User: The target is a nuclear transport factor 2 family protein from Ferrimonas.

Target sequence: MLFSIIAGQAKADIVPEQVEAPSKQIPDAIQLANEYLAALTARDYGKLSRFYSRETKFVDRTAKKTLTGGSDILTFLRRIHVYTLDYSFEVDHAFHSGSLVVYIGTYKYKSRGDLFGKPGQNIELQIPGVTTIEVDLNDREIKTHTDLLDYDTMRDQLAAQ

Starting minibinder sequence: KKKTVEVEIDYKNDKLVALALEVIAEQYKKMGASTIRLRTPRKSKAFRDMLKDKLKKQGIKLEFLD

The predicted pose of the binder on its target:
Amino acid sequence: MLFSIIAGQAKADIVPEQVEAPSKQIPDAIQLANEYLAALTARDYGKLSRFYSRETKFVDRTAKKTLTGGSDILTFLRRIHVYTLDYSFEVDHAFHSGSLVVYIGTYKYKSRGDLFGKPGQNIELQIPGVTTIEVDLNDREIKTHTDLLDYDTMRDQLAAQ
Amino acid sequence: KKKTVEVEIDYKNDKLVALALEVIAEQYKKMGASTIRLRTPRKSKAFRDMLKDKLKKQGIKLEFLD
Repeated sequence: MLFSIIAGQAKADIVPEQVEAPSKQIPDAIQLANEYLAALTARDYGKLSRFYSRETKFVDRTAKKTLTGGSDILTFLRRIHVYTLDYSFEVDHAFHSGSLVVYIGTYKYKSRGDLFGKPGQNIELQIPGVTTIEVDLNDREIKTHTDLLDYDTMRDQLAAQ
Repeated sequence: KKKTVEVEIDYKNDKLVALALEVIAEQYKKMGASTIRLRTPRKSKAFRDMLKDKLKKQGIKLEFLD
């Protein structure tokens, strides 16, 4: 069998990979937060509802807004995305400490401009920012979603469109 | 309680790094941390002093790992 050669070269296998398992392992907190963010950016409200409880907080620190509970959070998300054509989060850097997961990246929007003071035209935004997700690994839910977004950059982009 | 947390942020946008540290410092303080040790390729003294001052106002000592 050709894969017998790996054994011959296993002399080449320098370190038992399980010793450095972190290179192949995604910490449980990051895995859960990644699943949540995927549902969020896919606008999959059915999956999202499973991540929220009555105590979950959704925080926009720049706008000084906090929503509590899955019902209010989902109502808000449905409303802000009513005109959304495309929505993604380009993650440039991610890490965790315990149950706190931190993402640094750019939210990318394509939308009708109605909610952004641009009715009758489409807009595109690339909003740099930080999102933190505090997870509850026992219940596999989100305790807190916090955004700190660069709305000054967003405002400049809107003015230029 | 003298909990120290080490963080690595290999990211070049100074504004976003400062935003990340603001949120992180607030959360780690809630978890009992008093010191953050940061590894970053950004060596600017002015930037590092600004970050130290920013986190000091939040009650967190910032140290750099070089």

Advisor: All structures and binding outcomes here are computational predictions, with designs compared by a model's score for the interface.

User: The first trial is Y28->F, in the binder's first helix. What happens?

Advisor: Predicted binding is unchanged, so the starting design remains the incumbent. Y28 hydrogen bonds to target S97 and rests against S97 and L100. Phenylalanine lacks the hydroxyl and keeps only the S97 packing, which suggests the hydrogen bond is dispensable.

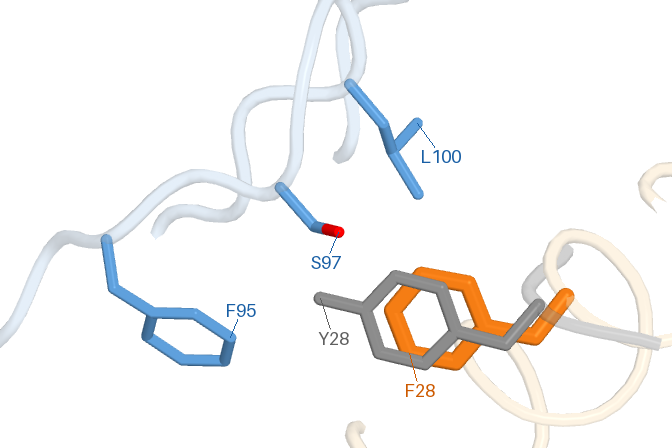
Y28->F near target F95, S97 and L100, with the old side chain gray, the new one orange and target residues blue. Throughout, dashed lines are the polar contacts of just the one model drawn; the text counts only contacts that most of the models share.

User: What about D10->H and Y11->F in a binder loop, together with A20->W in the first helix?

Advisor: The combination is predicted to be very damaging and is dropped. In the incumbent, D10 grazes target H93, Y11 hydrogen bonds to D92 and lies against H93 and I104, and A20 meets I104 and V130. The variant cannot be placed reliably. Bulky tryptophan or the missing tyrosine hydroxyl could be responsible, but neither is isolated.

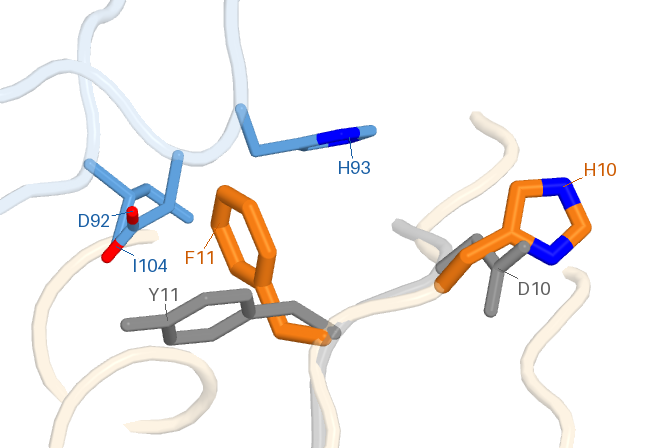
Y11->F and D10->H, overlaid on the earlier pose, near target D92, H93 and I104.

User: And K15->R, in the first helix?

Advisor: It is predicted to be tolerated, with no gain, so K15 stays. Both positively charged side chains form a salt bridge with D150 in a target loop, and they appear interchangeable.

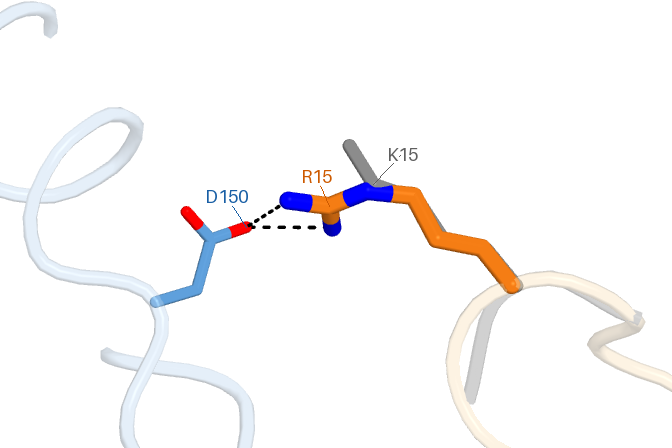
K15->R beside target D150, with the old binder overlaid on the new pose.

User: How does its neighbor L16->F fare?

Advisor: The variant is level with the incumbent by the score and is not kept. Leucine sits against target I104 and P128, and phenylalanine also reaches G129. This patch seems to accept a larger hydrophobic group without rewarding it.

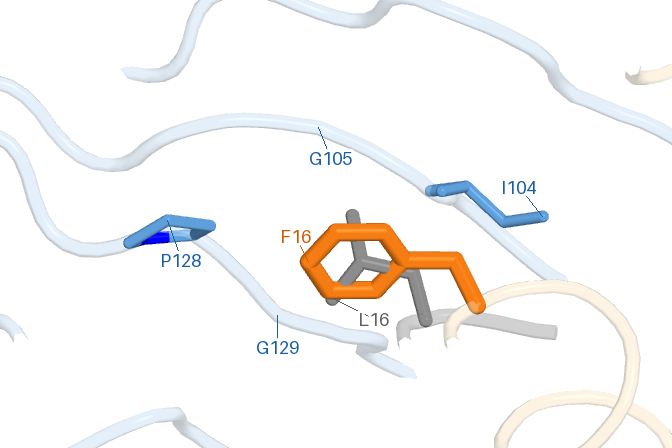
L16->F near target I104, P128 and G129.

User: What does M31->V do, further along that helix?

Advisor: Predicted binding stays about the same, and M31 remains. Methionine only brushes target L100, while the shorter valine makes no consistent contact, so there is probably little to lose.

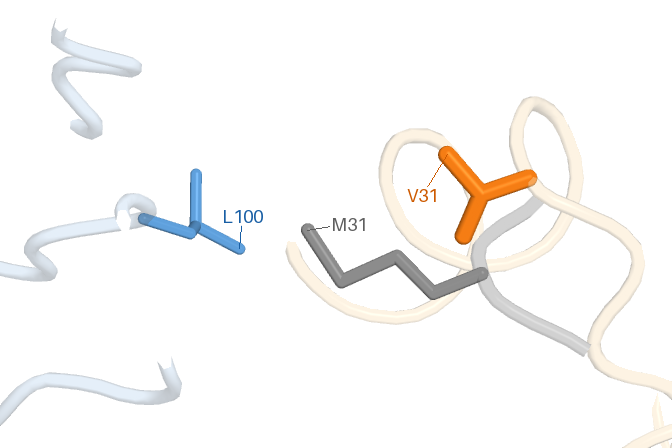
M31->V near target L100.

User: Next is D10->Q, in the loop.

Advisor: This substitution is predicted to be neutral and is not carried forward. Aspartate and glutamine both merely skim target H93, so the negative charge looks unimportant.

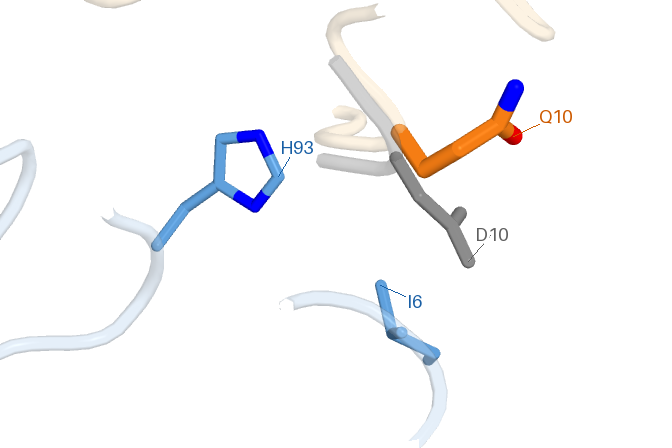
D10->Q near target I6 and H93.

User: And E26->G, in the first helix?

Advisor: Predicted binding is essentially unchanged, and the incumbent stands. E26 forms a salt bridge with R61 in a target loop, whereas glycine makes no lasting contact. Binder E22 also pairs with R61 in the incumbent, which may make this bridge expendable.

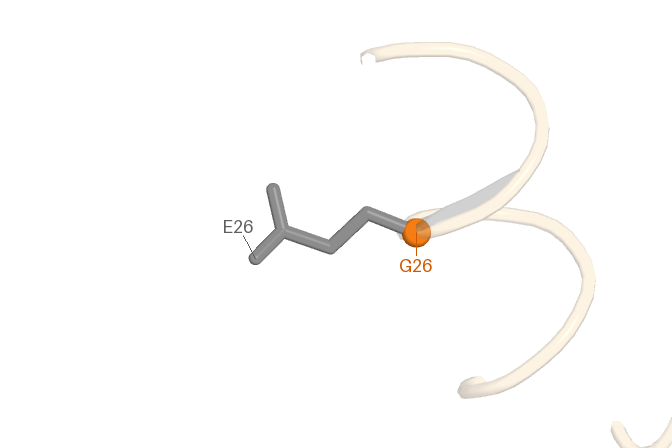
E26->G, with the old binder overlaid on the new pose and no target residue close enough to draw.

User: Suppose I9->T in the first strand is combined with L16->F and A20->N?

Advisor: That variant is predicted to bind far more weakly and is discarded. The original residues make hydrophobic contacts: I9 with target F95, L16 with I104 and P128, and A20 with I104 and V130. No dependable pose emerges afterward. Since L16->F alone is tolerated, suspicion falls on the two polar replacements, though this trial cannot separate them.

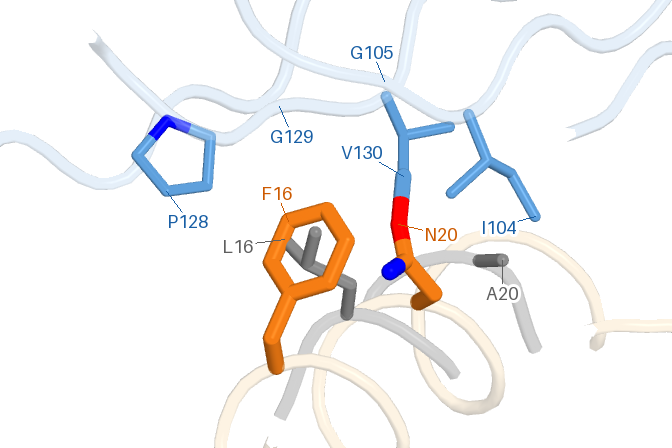
L16->F and A20->N near target I104, P128, G129 and V130.

User: What about L19->M, in the first helix?

Advisor: It is predicted to bind much more tightly and becomes the incumbent. Leucine contacts only target L148, whereas methionine extends across L148, L149 and D150. Binder E22 also gains contact with L148, and binder V23 with T146. The longer, unbranched side chain plausibly fits along this target strand better and lets the helix settle.

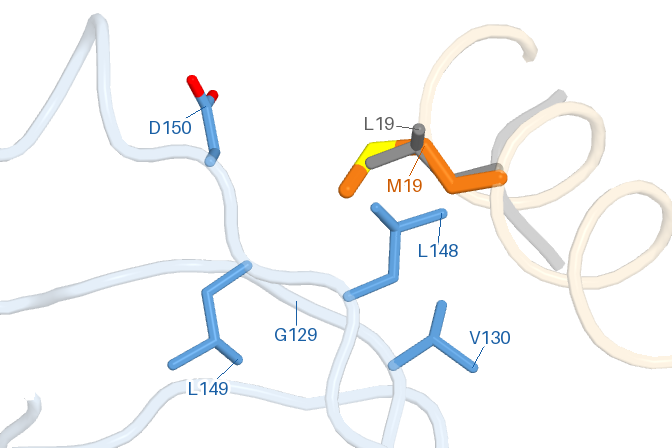
L19->M near target V130, L148, L149 and D150.

User: Now I24->S and Y28->F in the first helix, with K45->E in the second?

Advisor: Together they are predicted to strengthen binding, and all three join the incumbent. I24 lies against target F95 and V102, while the small serine only grazes those and L100. F28 loses tyrosine's hydrogen bonds to S97 but still meets S97 and L100. Neither K45 nor E45 steadily contacts the target.

Nearby, binder V23 trades target L148 for V130 and binder M31 settles against L100, while M19 loses D150 and E22 loses L148. These mixed changes do not clearly explain the gain, and no single substitution can take the credit.

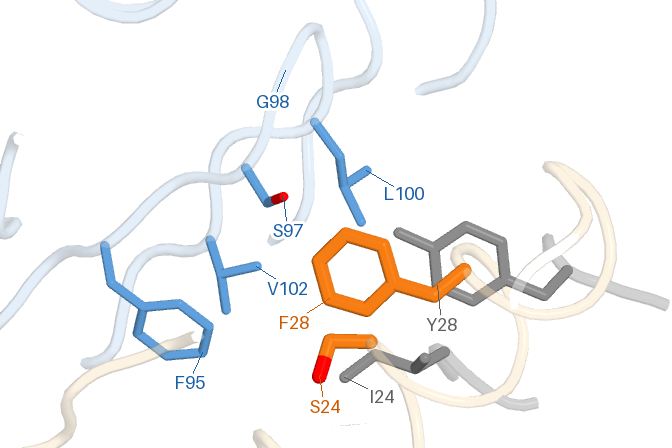
Y28->F and I24->S near target F95, S97, L100 and V102.

User: What does A20->N do by itself?

Advisor: Predicted binding is sharply reduced, so alanine stays. Its methyl group nestles among target F95, I104 and V130, and with asparagine the binder has no trustworthy placement. A larger, polar group probably fits poorly in this hydrophobic spot, which could also account for the earlier combination containing it.

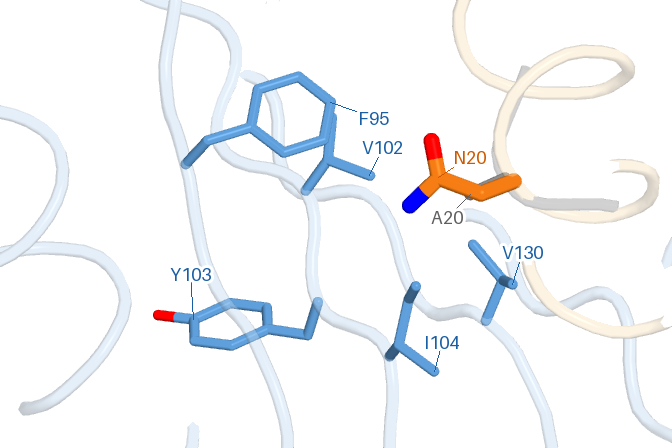
A20->N near target F95, V102, I104 and V130.

User: And D10->P, back in the loop?

Advisor: It is far inferior by the score and is rejected. Proline makes fuller contact with target H93 than aspartate does, binder K15 and M19 gain packing against D150, and binder F28 reaches F95. Those added contacts do not explain the loss. Since glutamine is tolerated here, proline's rigid backbone and missing amide hydrogen are possible causes.

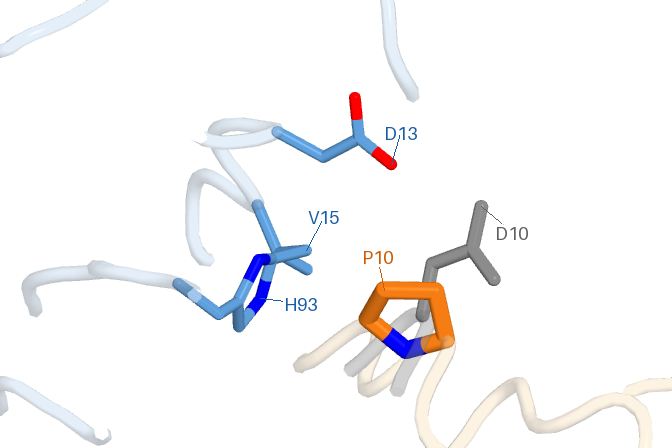
D10->P near target D13, V15 and H93.

User: How about K2->G, in the loop at the binder's N-terminus?

Advisor: Predicted binding holds steady, and K2 is retained. Neither residue makes a persistent contact with the target, consistent with a position outside the interface.

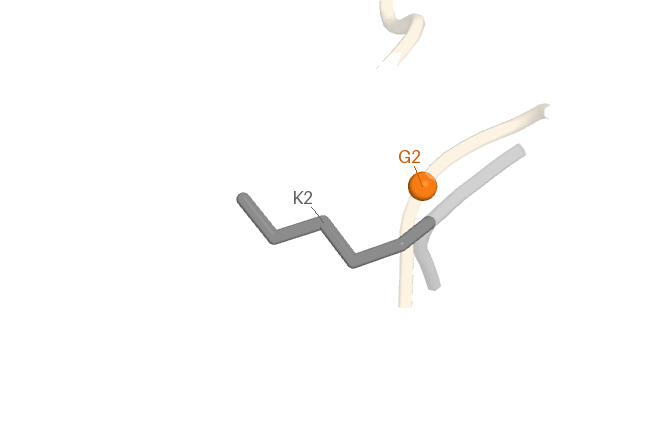
K2->G, with no target residue close enough to draw.

User: What happens with Q27->F, in the first helix?

Advisor: It is predicted to weaken binding, so Q27 stays. Glutamine rests against target L100 and hydrogen bonds to T146. Phenylalanine contacts L100 and E134 but cannot make that bond, and the pose moves. Binder K30 gains a salt bridge with E134 and V23 swaps V130 for L148, but binder F28 and M31 both lose L100. The lost bond and displaced packing may outweigh the gains.

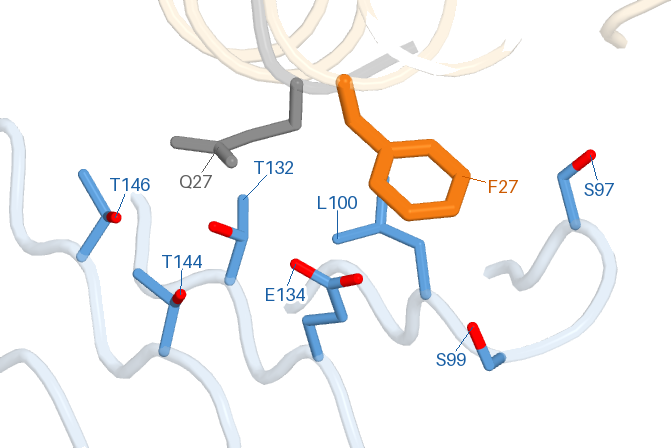
Q27->F near target L100, T132, E134 and T146.

User: And V5->Y, in the first strand?

Advisor: This substitution is predicted to be advantageous and gives a new incumbent. Valine hardly reaches target S97, whereas tyrosine lies against it, and binder E6 gains a backbone hydrogen bond to S97. Binder M31 also reaches E134, and V23 exchanges V130 for L148. The broad ring may help seat the binder's strand against the target's.

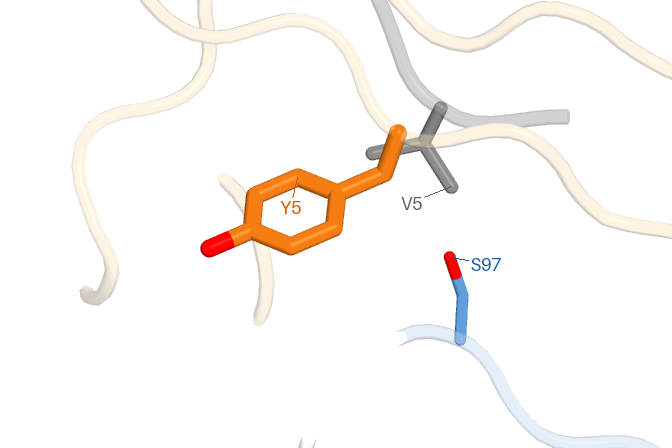
V5->Y beside target S97.

User: What about D10->E in the loop, with A20->G and V23->R in the first helix?

Advisor: The variant is predicted to bind much more weakly and is set aside. In the incumbent, D10 makes a backbone hydrogen bond to target H93, A20 meets F95, I104 and V130, and V23 meets T132, T146 and L148. The variant's position is too uncertain to assign contacts. Glycine removes a packing methyl and can destabilize a helix, while arginine brings bulk and charge into a close fit. Either could matter, but the three effects are not separated.

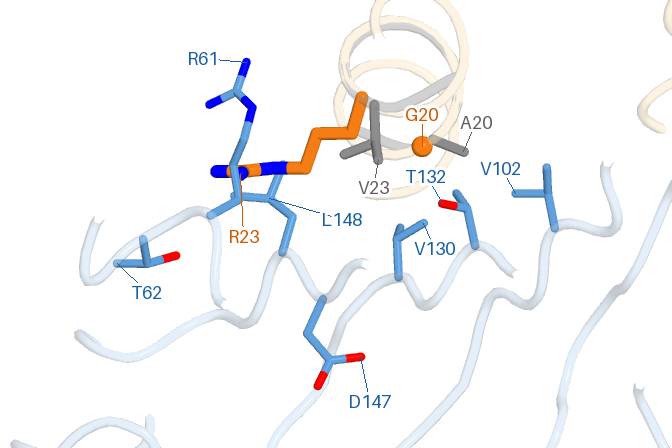
V23->R and A20->G, overlaid on the earlier pose, near target R61, V130, T132 and L148.

User: Which design is best overall, and what does this target want from a binder?

Advisor: The best carries V5->Y, L19->M, I24->S, Y28->F and K45->E. It is predicted to bind far more tightly than the start, with a confidently modelled interface.

Final sequence: KKKTYEVEIDYKNDKLVAMALEVSAEQFKKMGASTIRLRTPRKSEAFRDMLKDKLKKQGIKLEFLD

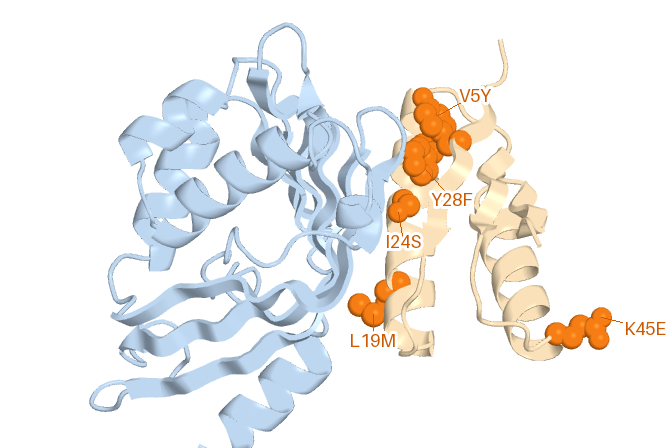
The whole final complex, with the target pale blue, the binder pale orange and side chains that differ from the start as orange spheres.

The predictions favor a binder whose first helix and strand cover the hydrophobic face of the target's strands. At its center, binder position 20 suits a small, nonpolar alanine against target F95, I104 and V130. Methionine is strongly favored over leucine at binder position 19, beside target L148, and position 16 accepts leucine or phenylalanine near I104. Binder V7 and I9 cover F95, V23 meets T132, T146 and L148, and Y11 bonds to D92, although none of these four is tested alone.

Around target S97 and L100, the predictions favor tyrosine over valine at binder position 5 and accept either tyrosine or phenylalanine at 28. Position 27 prefers glutamine, which can hydrogen bond to target T146. Lysine and arginine serve equally at binder position 15 opposite target D150, while the salt bridge from binder E26 to target R61 appears optional.

The predictions argue against asparagine at binder position 20, proline at 10 and phenylalanine at 27. Tryptophan or glycine at 20, threonine at 9 and arginine at 23 also call for caution, though they appear only in combinations.